Client: How does a nanobody grip a site where positively charged arginines and lysines lie among hydrophobic side chains, mostly on β-strands? The target is the outer-membrane lipoprotein LolB from Plesiomonas.

Target sequence: MPKSIYLRLLPLTLVWLLSACVSTPTEPVGPAVSWSAHVQQLNDLSRFQARGTFAYLTPQRRQSARFFLQQKDAEHYQLLLLNPLGGTVLEISAAPGNITLKDNDGKTYQGVNADELVYRLTGMQIPVTNLRHWILGLPGDNDTYTLAGQRLATLQHVTPDGTWMMRYNSYDVNSNPVLPAAMELTQGDQRIKLKIDDWIL

Starting nanobody (VHH): QVQLVESGGGLVQPGGSLRLSCAASGFTFDDHLMQWVRQAPGKGPEWIAVILADGDTERTDSTKGRFTISRDNAKNTLYLQMTSLKPEDTALYYCAKEEWLKFPDKYRGPGTQVTVSS

The predicted pose of the binder on its target:
Amino acid sequence: MPKSIYLRLLPLTLVWLLSACVSTPTEPVGPAVSWSAHVQQLNDLSRFQARGTFAYLTPQRRQSARFFLQQKDAEHYQLLLLNPLGGTVLEISAAPGNITLKDNDGKTYQGVNADELVYRLTGMQIPVTNLRHWILGLPGDNDTYTLAGQRLATLQHVTPDGTWMMRYNSYDVNSNPVLPAAMELTQGDQRIKLKIDDWIL
Amino acid sequence: QVQLVESGGGLVQPGGSLRLSCAASGFTFDDHLMQWVRQAPGKGPEWIAVILADGDTERTDSTKGRFTISRDNAKNTLYLQMTSLKPEDTALYYCAKEEWLKFPDKYRGPGTQVTVSS
Repeated sequence: MPKSIYLRLLPLTLVWLLSACVSTPTEPVGPAVSWSAHVQQLNDLSRFQARGTFAYLTPQRRQSARFFLQQKDAEHYQLLLLNPLGGTVLEISAAPGNITLKDNDGKTYQGVNADELVYRLTGMQIPVTNLRHWILGLPGDNDTYTLAGQRLATLQHVTPDGTWMMRYNSYDVNSNPVLPAAMELTQGDQRIKLKIDDWIL
Repeated sequence: QVQLVESGGGLVQPGGSLRLSCAASGFTFDDHLMQWVRQAPGKGPEWIAVILADGDTERTDSTKGRFTISRDNAKNTLYLQMTSLKPEDTALYYCAKEEWLKFPDKYRGPGTQVTVSS
């Protein structure tokens, strides 16, 4: 976080003055590894859990939810959307070729495309498939991007329907590898704001 | 029962300011995204601003930064501070609570009229 960066610089300066035999580190505050090494760590990270909130904002829709994502591997995951009291309002279970969506009335829906099922049931155009790696700060093969401090700062994904743009506003410096904490994703007049409160690796 | 009641509208001269209020009851106000929407006669609804449960805000570009949303969770009250009002801001202004899955944006108040005229 920005405040912790400034506070850490002050204690580090004092420590360096008191411990003259310790060299000043040349690496910036943040991940100590190169971008290529960081990408390797992210690619090896197939199992994770993330909890947070999102807001879906368009001229027609303004909605938010808490979420819990549990990914066992790249093809098997469960996504829960939760009301403010913590009750599940939507459950998505994914396996190869089989996406099951269950609403809070107990009705189930099946298909092969998570994005389409979410859209049909909620009216929200959320790129769930891509978000599962974008929230790790990991670009896809055809994504373009910029870096800050050896981590993604922005990411662009071009589709026939338009261009998705991600801005990585902050990182959870306590996770290993260092993972995003606050992000904004846009396409046209759609904005998705994501905040991840808790990474479990 | 969800209730939203707006107040603070009225007749104001161009360049003036108004503060709209929305009193909320019947749900856990702190946990919900809240928004302001306006509707001018003969036009569709136009969203103005949203405020998330954590206090983050977004606003429409069309008001050019003249309107600011805020909330007081202790009072269960949503606010819209309007400045530099123009005749094109004349509309019915209402607050709305998000509702997920079945009927999004179903819960709104009856609105408060803002008329900007000499």

Consultant: It has to cover nonpolar surface without stranding charges away from water or a partner. Every structure and outcome here is a prediction, with no measured affinity behind it. Numbering is sequential along each chain, not by an antibody scheme, and each candidate builds on the running best, initially the starting design.

Client: Take L33→K in CDR1. The binder's leucine rests against target R62 and Q63.

Consultant: The swap is predicted to be deleterious, and no reliable binding pose emerges. A likely reason is that lysine replaces a nonpolar contact with a positive charge beside target R62.

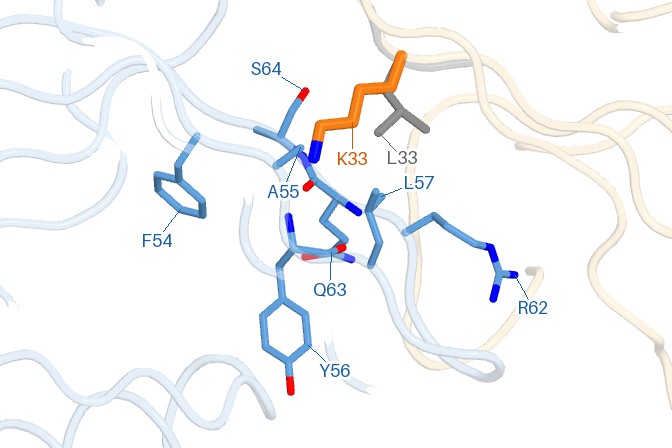
L33→K is overlaid on the earlier pose, with the old side chain gray, the new one orange, and target residues including R62 and Q63 blue. The close-ups each come from a single predicted structure, whose polar contacts are dashed; some don't hold up in repeat predictions, and the text doesn't count them.

Client: What about L33→Y with D56→S? In CDR2, D56 forms a salt bridge with target K195.

Consultant: This candidate scores below the running best, and its placement is uncertain. Tyrosine may be too bulky for the leucine's space, while serine gives up a charge pair; either could be responsible.

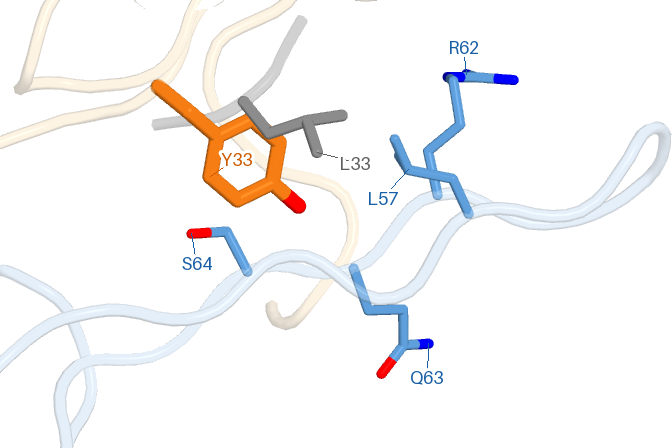
L33→Y is shown with target L57, R62, Q63 and S64.

Client: Consider V50→Y and E58→W in CDR2. V50 touches target L57 and R62. E58 lies against target L57 and forms salt bridges with R191 and K193, close to the like-charged E184.

Consultant: The pair is predicted to bind worse. With no dependable pose, I can only infer that the large rings crowd the strands, that the lost salt bridges matter, or both.

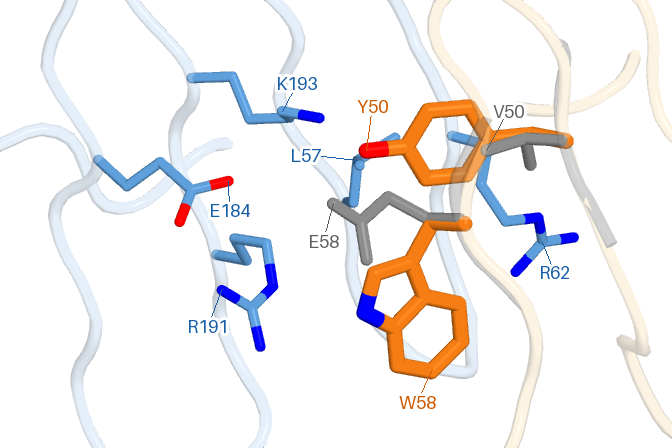
V50→Y and E58→W are overlaid on the earlier pose beside target L57, R62, R191 and K193.

Client: And E99→Y with P104→T in CDR3? The backbone of E99 hydrogen-bonds to target Q63, and P104 leans on target R61.

Consultant: The predicted effect is negative, and the new contacts are unresolved. Tyrosine could in principle keep a backbone bond, so losing proline's rigidity is a plausible cause, but the swaps are not separated.

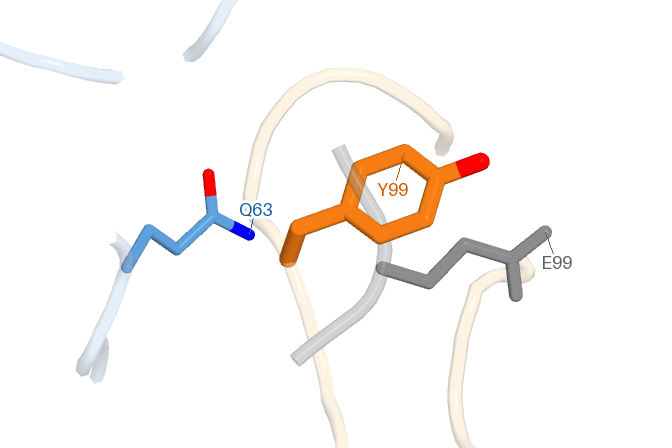
E99→Y is overlaid on the earlier pose near target Q63.

Client: Suppose E58→R comes with L101→Y. E58 pairs with target R191 and K193, while L101 in CDR3 only grazes target N104.

Consultant: That is expected to be a weaker binder, and it has no clear docking position. Arginine would put positive charge beside positive partners, which suggests repulsion, though the tyrosine may contribute.

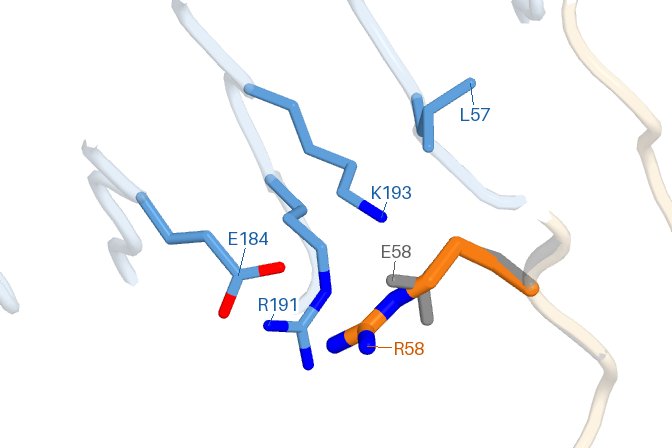
E58→R is overlaid on the earlier pose among target L57, E184, R191 and K193.

Client: How do L52→F and E99→Q fare? L52 in CDR2 covers target A55, and E99 has that backbone bond to target Q63.

Consultant: Together they score below the running best, without a trustworthy pose. Phenylalanine may fit poorly where leucine meets the small alanine, but I cannot disentangle that from removing the charge at binder position 99.

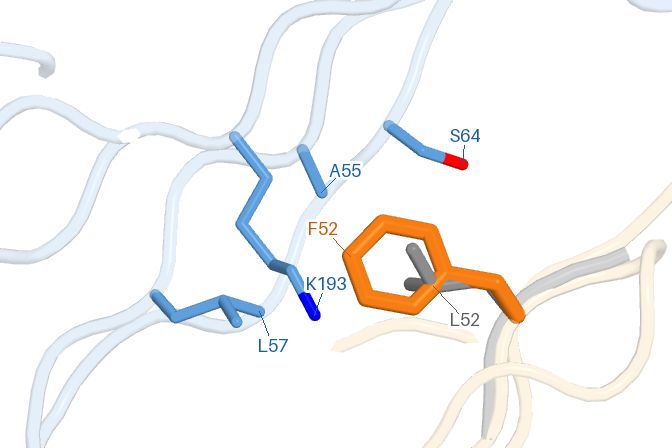
L52→F is overlaid on the earlier pose with target A55, L57, S64 and K193.

Client: What does E58→I do alone? The glutamate touches hydrophobic target L57 as well as its charged partners.

Consultant: It is predicted to be deleterious, and the binding geometry is unclear. Isoleucine could offer nonpolar contact but no salt bridge. Taken with the tryptophan and arginine candidates, this suggests that an acid suits target R191 and K193 despite E184 nearby.

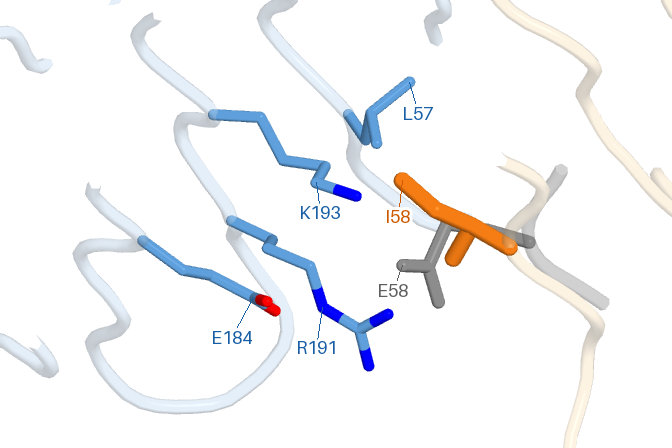
E58→I is shown with target L57, E184, R191 and K193.

Client: Then V50→I with D56→F, changing the valine against target L57 and R62 and the aspartate paired with target K195?

Consultant: This candidate is predicted to bind worse, and its contacts cannot be assigned. Phenylalanine cannot replace the salt bridge, and even isoleucine's extra carbon may crowd the interface.

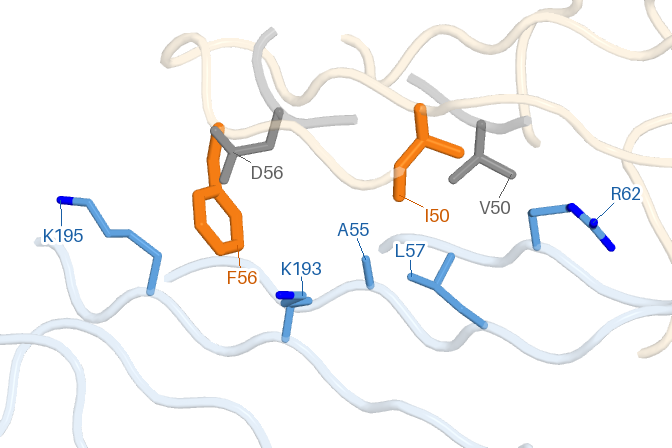
V50→I and D56→F appear with target L57, R62, K193 and K195.

Client: What about L101→V alone? The leucine makes only glancing contact with target N104.

Consultant: The predicted effect is negative, with no settled pose. So faint a contact does not explain the result. Perhaps leucine supports a CDR3 shape that valine does not.

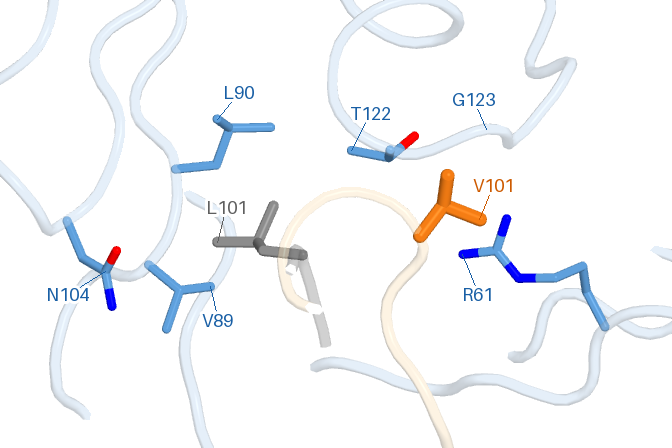
L101→V is overlaid on the earlier pose near target V89, L90, N104 and T122.

Client: And D105→Y? This CDR3 aspartate has no persistent contact with the target.

Consultant: It scores below the running best and cannot be placed reliably. Target contacts offer no explanation, although D105 forms a salt bridge with the binder's own K102, so the swap might alter the loop.

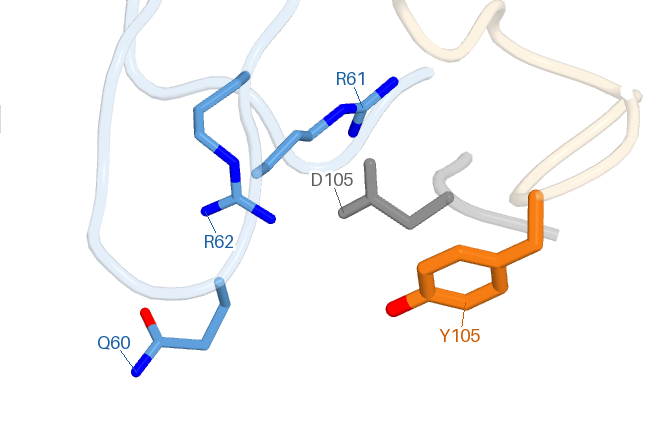
D105→Y is shown with target Q60, R61 and R62.

Client: Take V50→L by itself, again where valine meets target L57 and R62.

Consultant: It is expected to be a weaker binder, with an uncertain orientation. The tyrosine, isoleucine and leucine candidates all enlarge this residue, so limited room is a reasonable inference, though only leucine is examined alone.

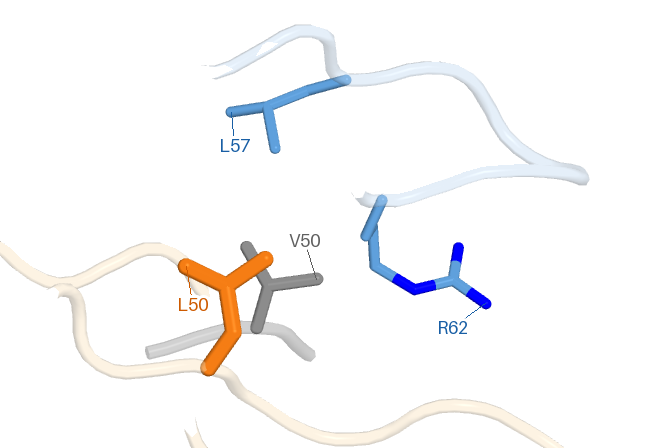
V50→L appears beside target L57 and R62.

Client: What happens with T57→D in CDR2? The threonine just brushes target K193.

Consultant: The swap is predicted to be deleterious. No convincing pose results, and the original contact is too marginal to say why. A nearby lysine apparently does not guarantee that an added acid helps.

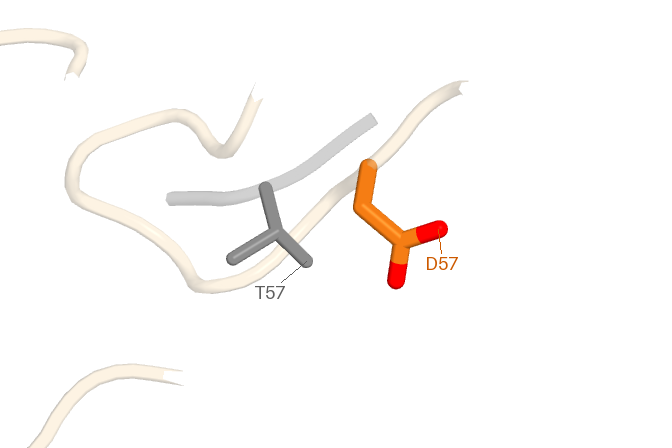
T57→D is shown with no target residue close enough to be drawn.

Client: How about L33→S with D105→Q? L33 sits against target R62 and Q63, whereas D105 has no steady partner on the target.

Consultant: The pair is predicted to bind worse, leaving the starting design as the running best. Its interface is undefined. Serine probably covers less surface than leucine, but the change at binder position 105 could also matter.

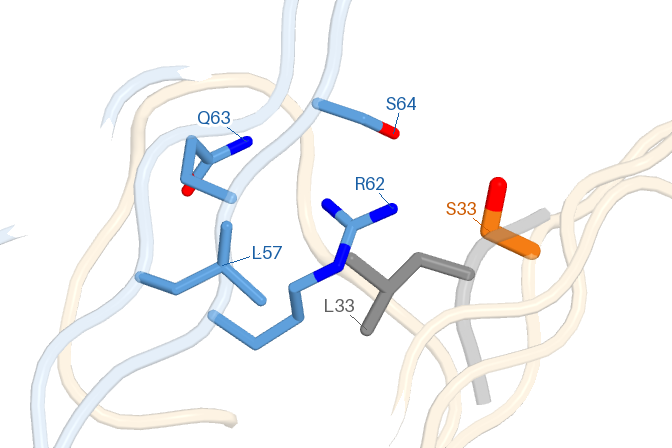
L33→S is shown with target L57, R62, Q63 and S64.

Client: Consider H32→Y in CDR1. The histidine lies against P84, in a target loop.

Consultant: This is predicted to be beneficial, and the candidate becomes the running best. Y32 still contacts target P84. Aromatic rings often stack well on proline, and the larger tyrosine ring may do so better than histidine.

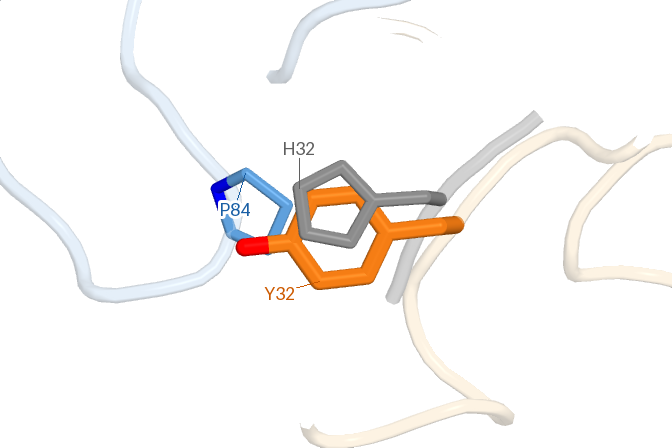
H32→Y appears beside target P84.

Client: With Y32 carried forward, what does L33→W do at the leucine's contact with target R62 and Q63?

Consultant: It scores far below the running best, so L33 stays. There is no credible pose, and the indole is probably too large. Alongside the lysine, tyrosine and serine candidates, this points to a medium-sized nonpolar side chain here.

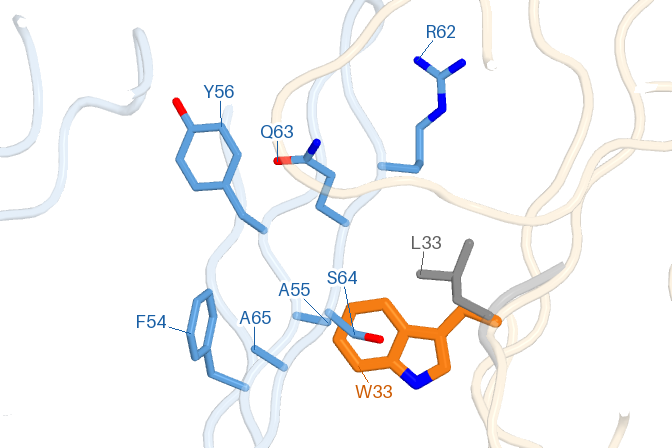
L33→W is overlaid on the earlier pose among target residues including R62, Q63 and S64.

Client: What about K102→A and K106→A in CDR3? Neither lysine steadily touches the target, though K102 forms salt bridges with the binder's own D103 and D105.

Consultant: The predicted effect is positive, and both swaps join the running best. Neither alanine makes lasting target contact, so contacts do not explain the gain. Removing positive charge may ease the approach to a basic site, or the loop may settle differently. Neither swap can be credited alone.

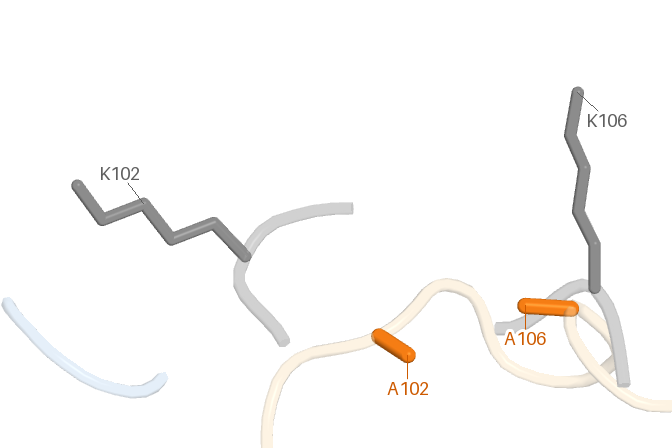
K102→A and K106→A are shown with the old binder overlaid on the new pose and no target residue close enough to be drawn.

Client: And D31→L in CDR1? The aspartate rests on target P84.

Consultant: This candidate is predicted to bind far better and becomes the running best. L31 keeps the contact with target P84, and elsewhere binder D56 gains packing against target K193. Leucine probably suits proline's nonpolar ring better than a carboxylate, which is costly to pull out of water.

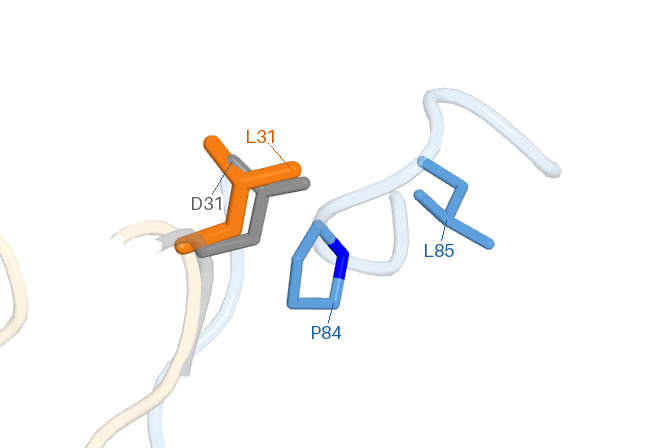
D31→L is shown with target P84 and L85.

Client: Which design comes out best overall?

Consultant: The one carrying D31→L, H32→Y, K102→A and K106→A. It is expected to be a far stronger binder than the start, and its interface is modelled with confidence.

Final sequence: QVQLVESGGGLVQPGGSLRLSCAASGFTFDLYLMQWVRQAPGKGPEWIAVILADGDTERTDSTKGRFTISRDNAKNTLYLQMTSLKPEDTALYYCAKEEWLAFPDAYRGPGTQVTVSS

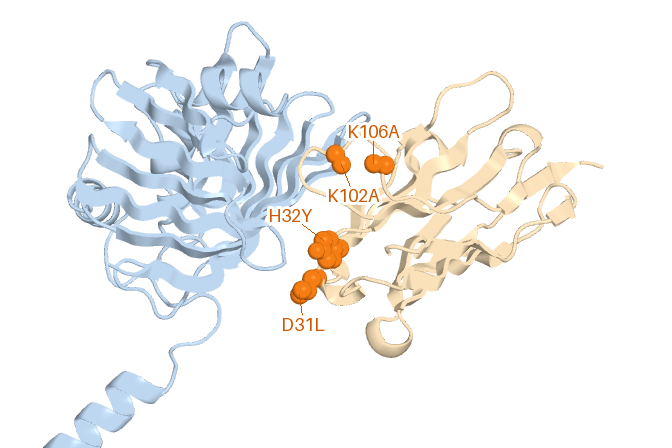
The whole final complex shows the target in pale blue and the binder in pale orange, with side chains that differ from the start as orange spheres.

Client: So what does this target want from a binder?

Consultant: At target P84, the predictions favor nonpolar and aromatic cover from binder L31 and Y32. Along the strands, they favor modest aliphatic side chains: binder L33 against target R62, V50 against target L57 and R62, and L52 against target A55. The basic patch appears to want acids, with binder E58 pairing with target R191 and K193. Binder D56 also pairs with K193 in the final model, in place of its starting partner K195. The evidence for L52 and D56 is less direct, since they change only alongside other residues.

Other contacts complete the modelled interface. Binder Q35 hydrogen-bonds to target R62, and framework W47 covers target P59 and R62. In CDR3, E98 hydrogen-bonds to target S64, the backbones of E99 and L101 bond to target Q63, and L101 also meets target T122. Binder W100 lies against target Q63, A65, L81, V89 and M124. No candidate varies Q35, W47, E98 or W100, so their importance is inferred from structure alone.

The predictions favor keeping binder T57, L101 and D105, and replacing the lysines at 102 and 106 with alanines as a pair. They argue against a charged, tiny or bulky side chain at binder position 33, extra size at 50, and giving up the acid at 58.